# A nanobody against a bacterial DUF1579 domain-containing protein

The surface that this nanobody covers on its target, a bacterial DUF1579 domain-containing protein, is built from strands and loops. It offers a pair of aspartates beside aromatic side chains, a basic loop, and a turn where an asparagine follows a phenylalanine.

Target sequence: MPQFSATRDANTPNDGRADFDPLFGRWNVHHRRLQKRLEGDTNWDEFSGVSEMRPLMDGLGNVDDNLLELPSGTYRAVTLRTFDPATKLWSIWWIDGRNPSVIDVPVRGAFKDGVGIFASEDTFNGRPIIVHYIWSEITANTARWQQAFSPDDGKTWEFNWDMRFTRAD

Starting nanobody: EVQLVESGGGLVQPGGSLTLSCAASGFTVGTYNMAWYRQAPGKKRELVAGIDVKGRLYYMDSVKGRFTISRDNAKNSVYLQMNSLRAEDTAVYYCATFNTRAPDDDNVWGQGTLVTVSS

All structures and binding outcomes here are computed estimates, and none has been measured. Each candidate is made from the best design so far and compared with it. Numbering runs sequentially along each chain, without an antibody scheme.

## CDR3 between the basic loop and the acidic patch

Asp106Pro, in the binder's CDR3 loop, is predicted to weaken binding. The aspartate forms a salt bridge and a hydrogen bond with target Arg37 and rests against Phe124, while its backbone bonds to Asn125. Proline lacks both the charge and a backbone NH, which may explain the loss, though its own contacts are uncertain.

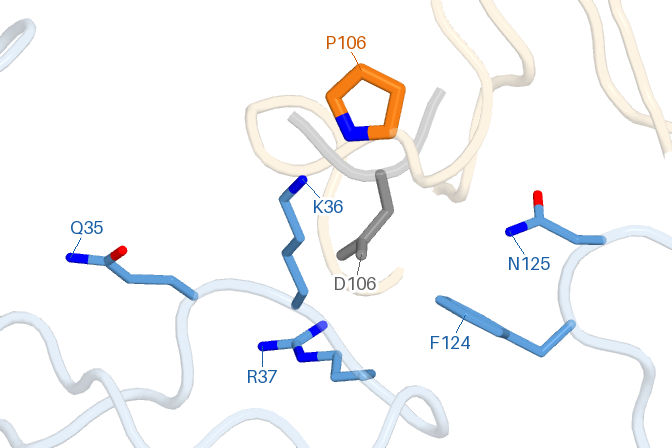
Asp106Pro near target Arg37, Phe124 and Asn125, with the old side chain gray, the new one orange and target residues blue. In every panel, a dashed line is a polar contact in that particular model; some don't hold up in repeat predictions, and the text doesn't count them.

With Asn99Thr, the modelled interaction gets weaker. Binder Asn99 lies against target Phe124 and hydrogen-bonds to both the backbone and side chain of Asn125. The variant cannot be placed reliably, but threonine probably cannot reproduce the amide's bonding pattern.

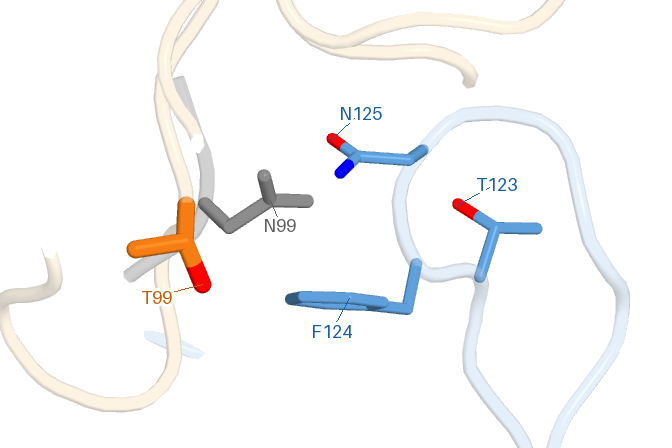
Asn99Thr beside target Thr123, Phe124 and Asn125.

Arg101Leu is expected to reduce affinity. The arginine forms salt bridges with target Asp104 and Asp122, touches Val131 and Phe149, and hydrogen-bonds to Tyr133, the Val105 backbone and, through its own backbone, Gln147. Leucine's placement is unresolved, and its side chain can supply neither charge nor hydrogen bonds.

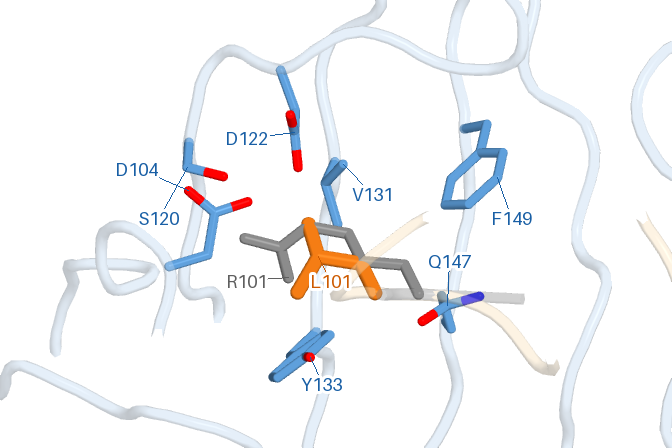
Arg101Leu among target Asp104, Asp122, Tyr133 and Phe149.

Arg101Lys weakens the modelled interaction. Lysine keeps the charge that suits the target aspartates, yet no dependable binding geometry emerges. The site seems to need arginine's flat guanidinium group, which donates hydrogen bonds in several directions.

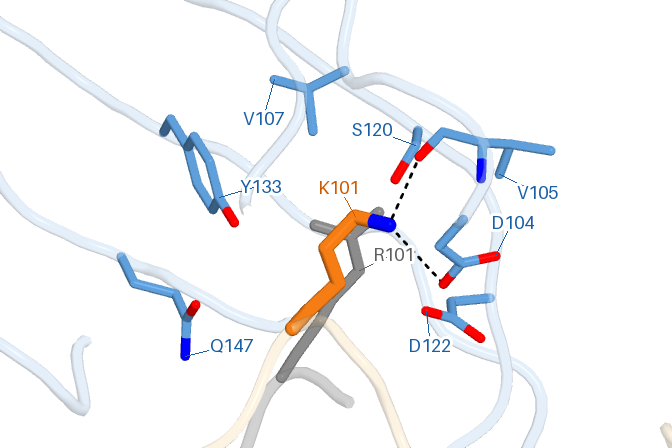
Arg101Lys among target Asp104, Val105, Asp122 and Tyr133.

For Asp106Trp, the prediction is weaker binding. A bulky neutral ring replaces the carboxylate paired with target Arg37. Where the ring settles is unclear, but as with proline, the missing salt bridge is a plausible cause.

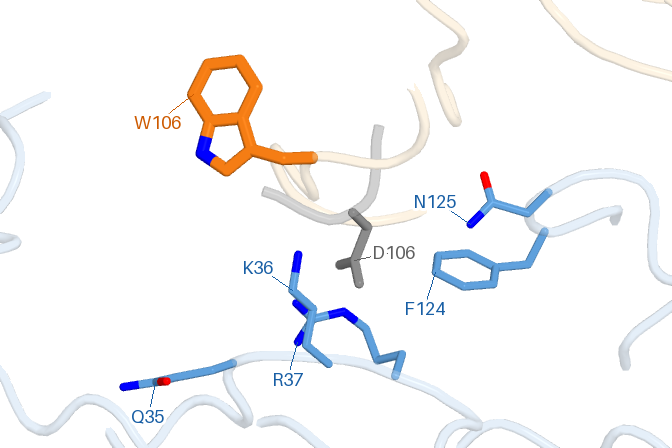
Asp106Trp, laid onto the earlier design's pose, near target Arg37, Phe124 and Asn125.

## CDR3 along target Val102, Asp104 and Asn125

Thr100Tyr is predicted to strengthen binding. Threonine touches and hydrogen-bonds to target Asp104, whereas tyrosine gives up that bond and spreads across Val102, Asp104 and Asp122. The broader contact apparently outweighs both this loss and the separation of binder Pro103 from target Arg33. This candidate becomes the best design so far.

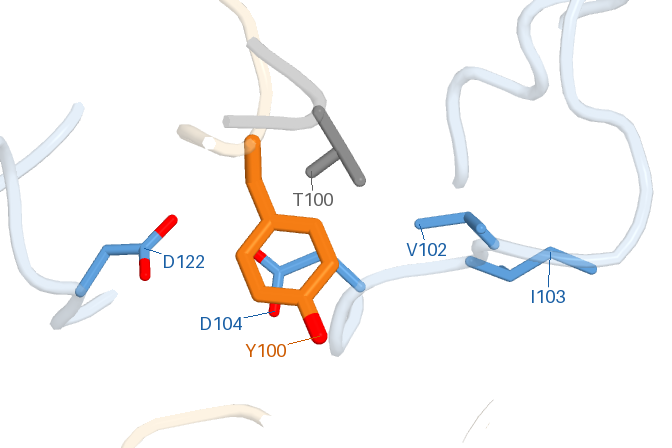
Thr100Tyr beside target Val102, Asp104 and Asp122.

Tyr100Lys is expected to reduce affinity sharply. A positive charge might seem suited to the nearby target aspartates, but the variant has no trustworthy bound arrangement. A flexible chain is probably a poor substitute for the ring's contact surface.

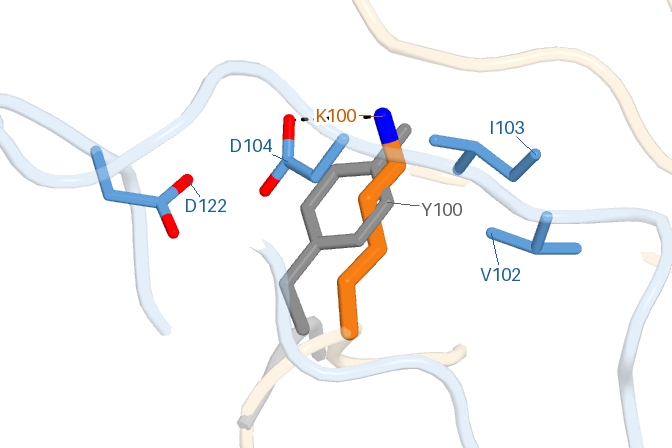
Tyr100Lys beside target Val102, Asp104 and Asp122.

Asn99His makes the modelled interaction much weaker. Histidine's contacts cannot be assigned. Although it can form hydrogen bonds, its larger ring presumably cannot meet target Asn125 as the amide does.

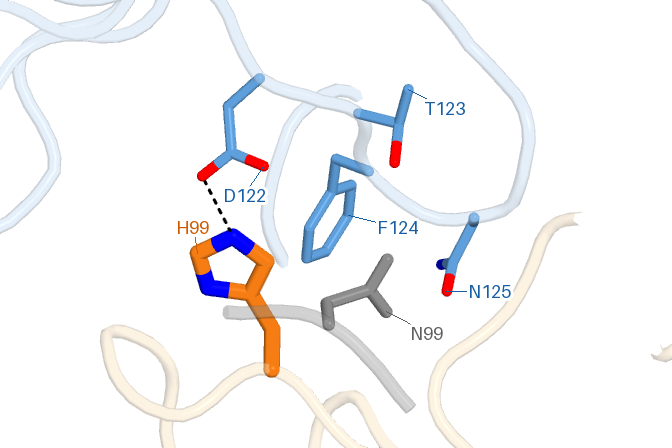
Asn99His near target Asp122, Phe124 and Asn125.

Arg101Leu, now alongside binder Tyr100, is predicted to weaken binding greatly. The salt bridges to target Asp104 and Asp122 are again forfeited and the complex is poorly defined, so the tyrosine does not appear to compensate.

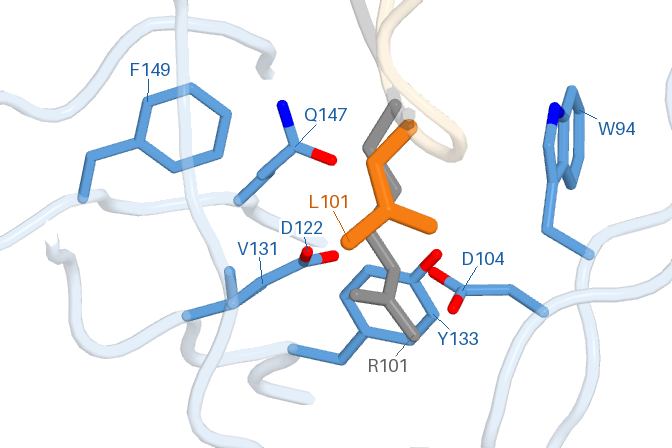
Arg101Leu among target Trp94, Asp104, Asp122 and Phe149.

With Tyr100Val, expected affinity falls steeply. The model leaves valine's position in doubt, but this short, branched side chain is unlikely to span target Val102, Asp104 and Asp122. Hydrophobic character alone seems insufficient.

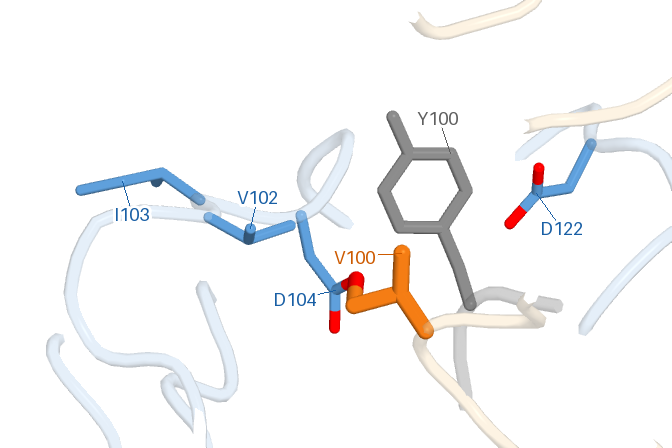
Tyr100Val beside target Val102, Ile103, Asp104 and Asp122.

Asn99Asp gives a far weaker modelled interaction, with no reliable docking arrangement. Aspartate keeps asparagine's shape but exchanges a hydrogen-bond donor for a negative charge, which suggests that donation to target Asn125 matters.

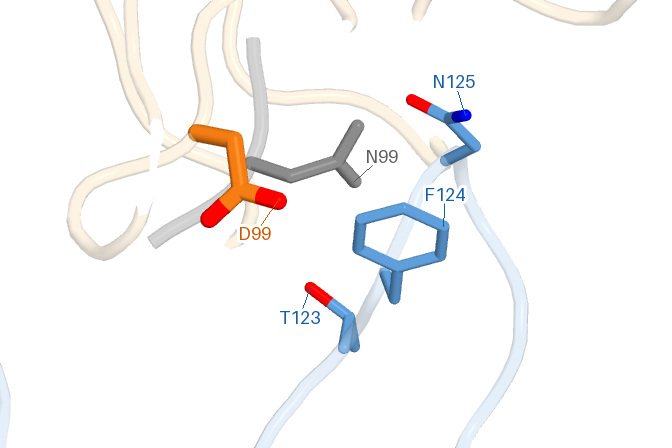
Asn99Asp beside target Thr123, Phe124 and Asn125.

## CDR1 at the target's Asn125–Gly126 turn

Tyr32Trp, in CDR1, is expected to enhance affinity. Tryptophan still lies against target Asn125 and Gly126 but loses tyrosine's hydrogen bond to the Asn125 backbone. Binder Pro103 regains target Arg33, while binder Leu47 and Arg101 lose close packing with target Val102 and Asp104, respectively. These mixed changes do not clearly explain the gain. Trp32 is carried forward with Tyr100.

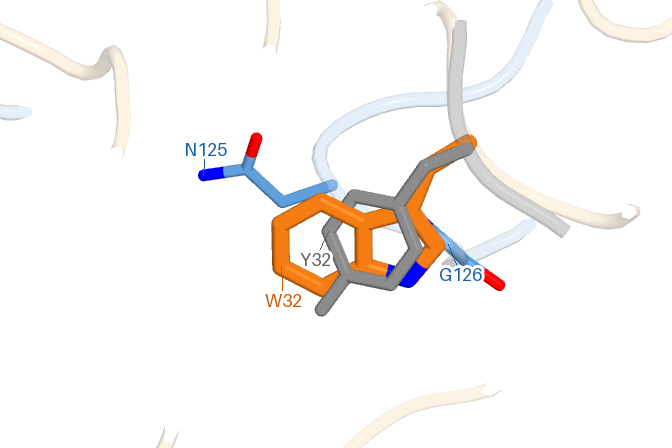
Tyr32Trp beside target Asn125 and Gly126.

Thr31Lys leaves predicted binding essentially unchanged. Either side chain only grazes target Gly126. Elsewhere, binder Leu47 meets target Val102 and binder Tyr58 bonds to the target Ile103 backbone, but binder Asp106 loses its bond to target Asn125. Threonine is kept.

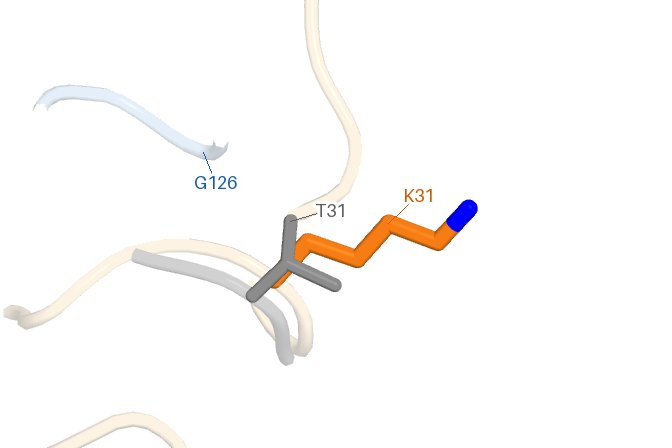
Thr31Lys near target Gly126.

With Trp32Ser, the modelled interaction gets stronger. The ring's contact with the turn gives way to a hydrogen bond to the target Gly126 backbone. Binder Thr31 now bonds to that backbone too, and binder Thr97 touches and hydrogen-bonds to target Asn125. Binder Asp105 also moves away from the like charge of target Asp45. A small side chain may let its neighbours settle closer, although tryptophan's earlier gain shows that size is no simple guide. The best design so far now carries Ser32 and Tyr100.

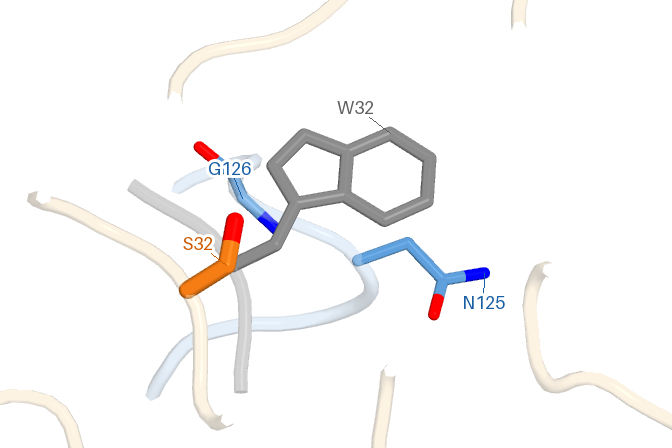
Trp32Ser beside target Asn125 and Gly126.

## The centre and flanks of CDR3

Ala102Asp is predicted to weaken binding substantially. Aspartate keeps alanine's contact with target Phe124 and adds a salt bridge to Arg37. However, binder Pro103 loses that arginine, and the backbones of binder Arg101 and Asp105 lose their bonds to target Gln147 and Lys36. The new ion pair seems to come at the expense of the loop's overall fit.

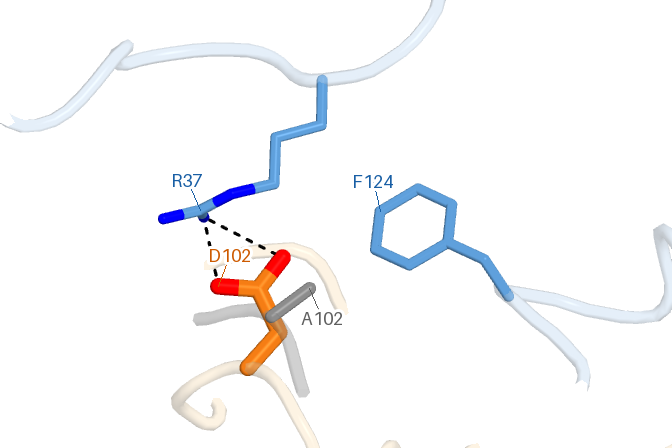
Ala102Asp near target Arg37 and Phe124.

Tyr100Pro has about the same expected affinity. Tyrosine, by now lying across target Val102, Ile103 and Asp104, yields to a proline whose backbone bonds to target Trp94. Binder Phe98 gains target Asp96 and Asn99, and binder Ala102 reaches target Arg37, while binder Tyr58 loses target Val102. This rearrangement may offset the missing ring. Tyrosine stays.

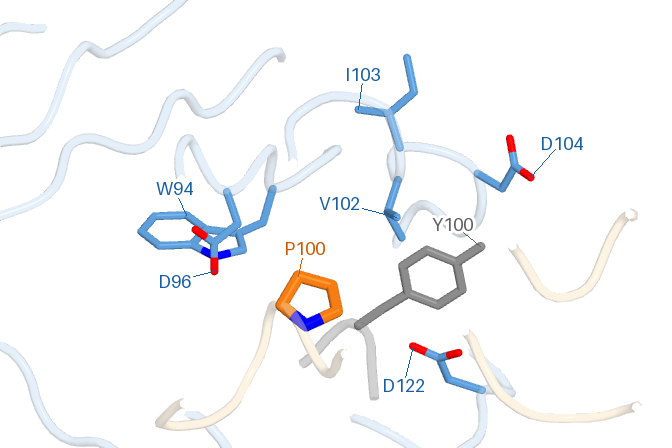
Tyr100Pro among target Trp94, Asp96, Val102 and Asp104.

Asn107Asp markedly weakens the modelled interaction. Both residues only brush target Asn125, but binder Thr97 and Val108 lose their snug fit against it, and binder Asp105 again approaches target Asp45. The added charge probably acts indirectly by shifting the loop.

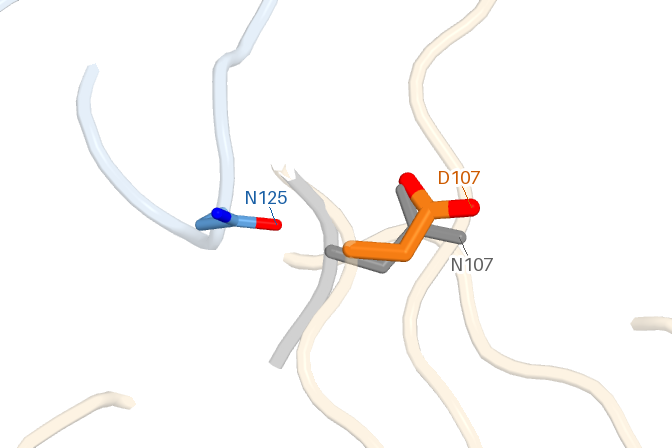
Asn107Asp near target Asn125.

Asn99Asp, this time with binder Ser32 present, is expected to reduce affinity severely. The amide that bonds to target Asn125 is gone, and the binding geometry is again uncertain. The added hydrogen bonds around the turn apparently cannot replace it.

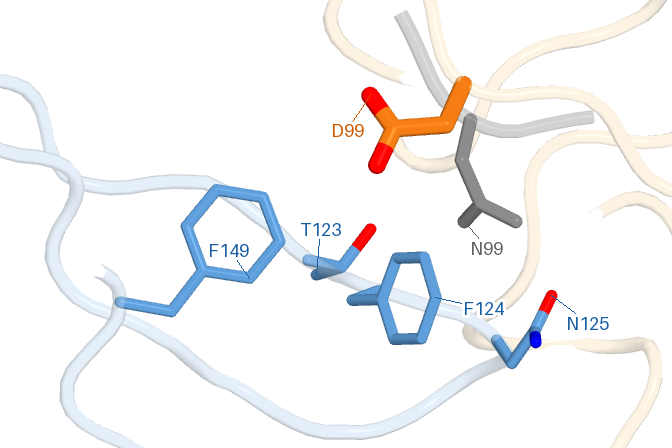
Asn99Asp near target Thr123, Phe124, Asn125 and Phe149.

## The whole interface

The best design overall is Tyr32Ser + Thr100Tyr. It is predicted to bind much more strongly than the starting nanobody, with moderate confidence in the modelled interface.

Final nanobody: EVQLVESGGGLVQPGGSLTLSCAASGFTVGTSNMAWYRQAPGKKRELVAGIDVKGRLYYMDSVKGRFTISRDNAKNSVYLQMNSLRAEDTAVYYCATFNYRAPDDDNVWGQGTLVTVSS

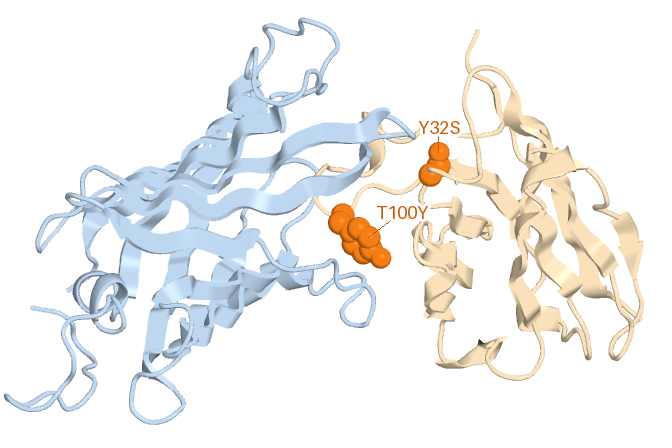
The final complex, with the target pale blue, the binder pale orange and the side chains from Tyr32Ser + Thr100Tyr as orange spheres.

The predictions favor an interface carried by CDR3. Binder Arg101 supplies a guanidinium group for target Asp104 and Asp122, binder Asn99 a neutral amide for target Asn125, and binder Asp106 a carboxylate for target Arg37. Every replacement tried at these positions weakens predicted binding, even the conservative ones.

At binder position 100, the predictions favor tyrosine lying along target Val102 to Asp104, with proline a comparable alternative through different contacts. At binder position 32, they prefer a serine bonded to the target Gly126 backbone over either aromatic residue tried. They argue against lysine or valine at binder position 100, and against aspartate at 102 or 107, where the extra charge appears to disturb neighbouring contacts even when it forms a salt bridge of its own.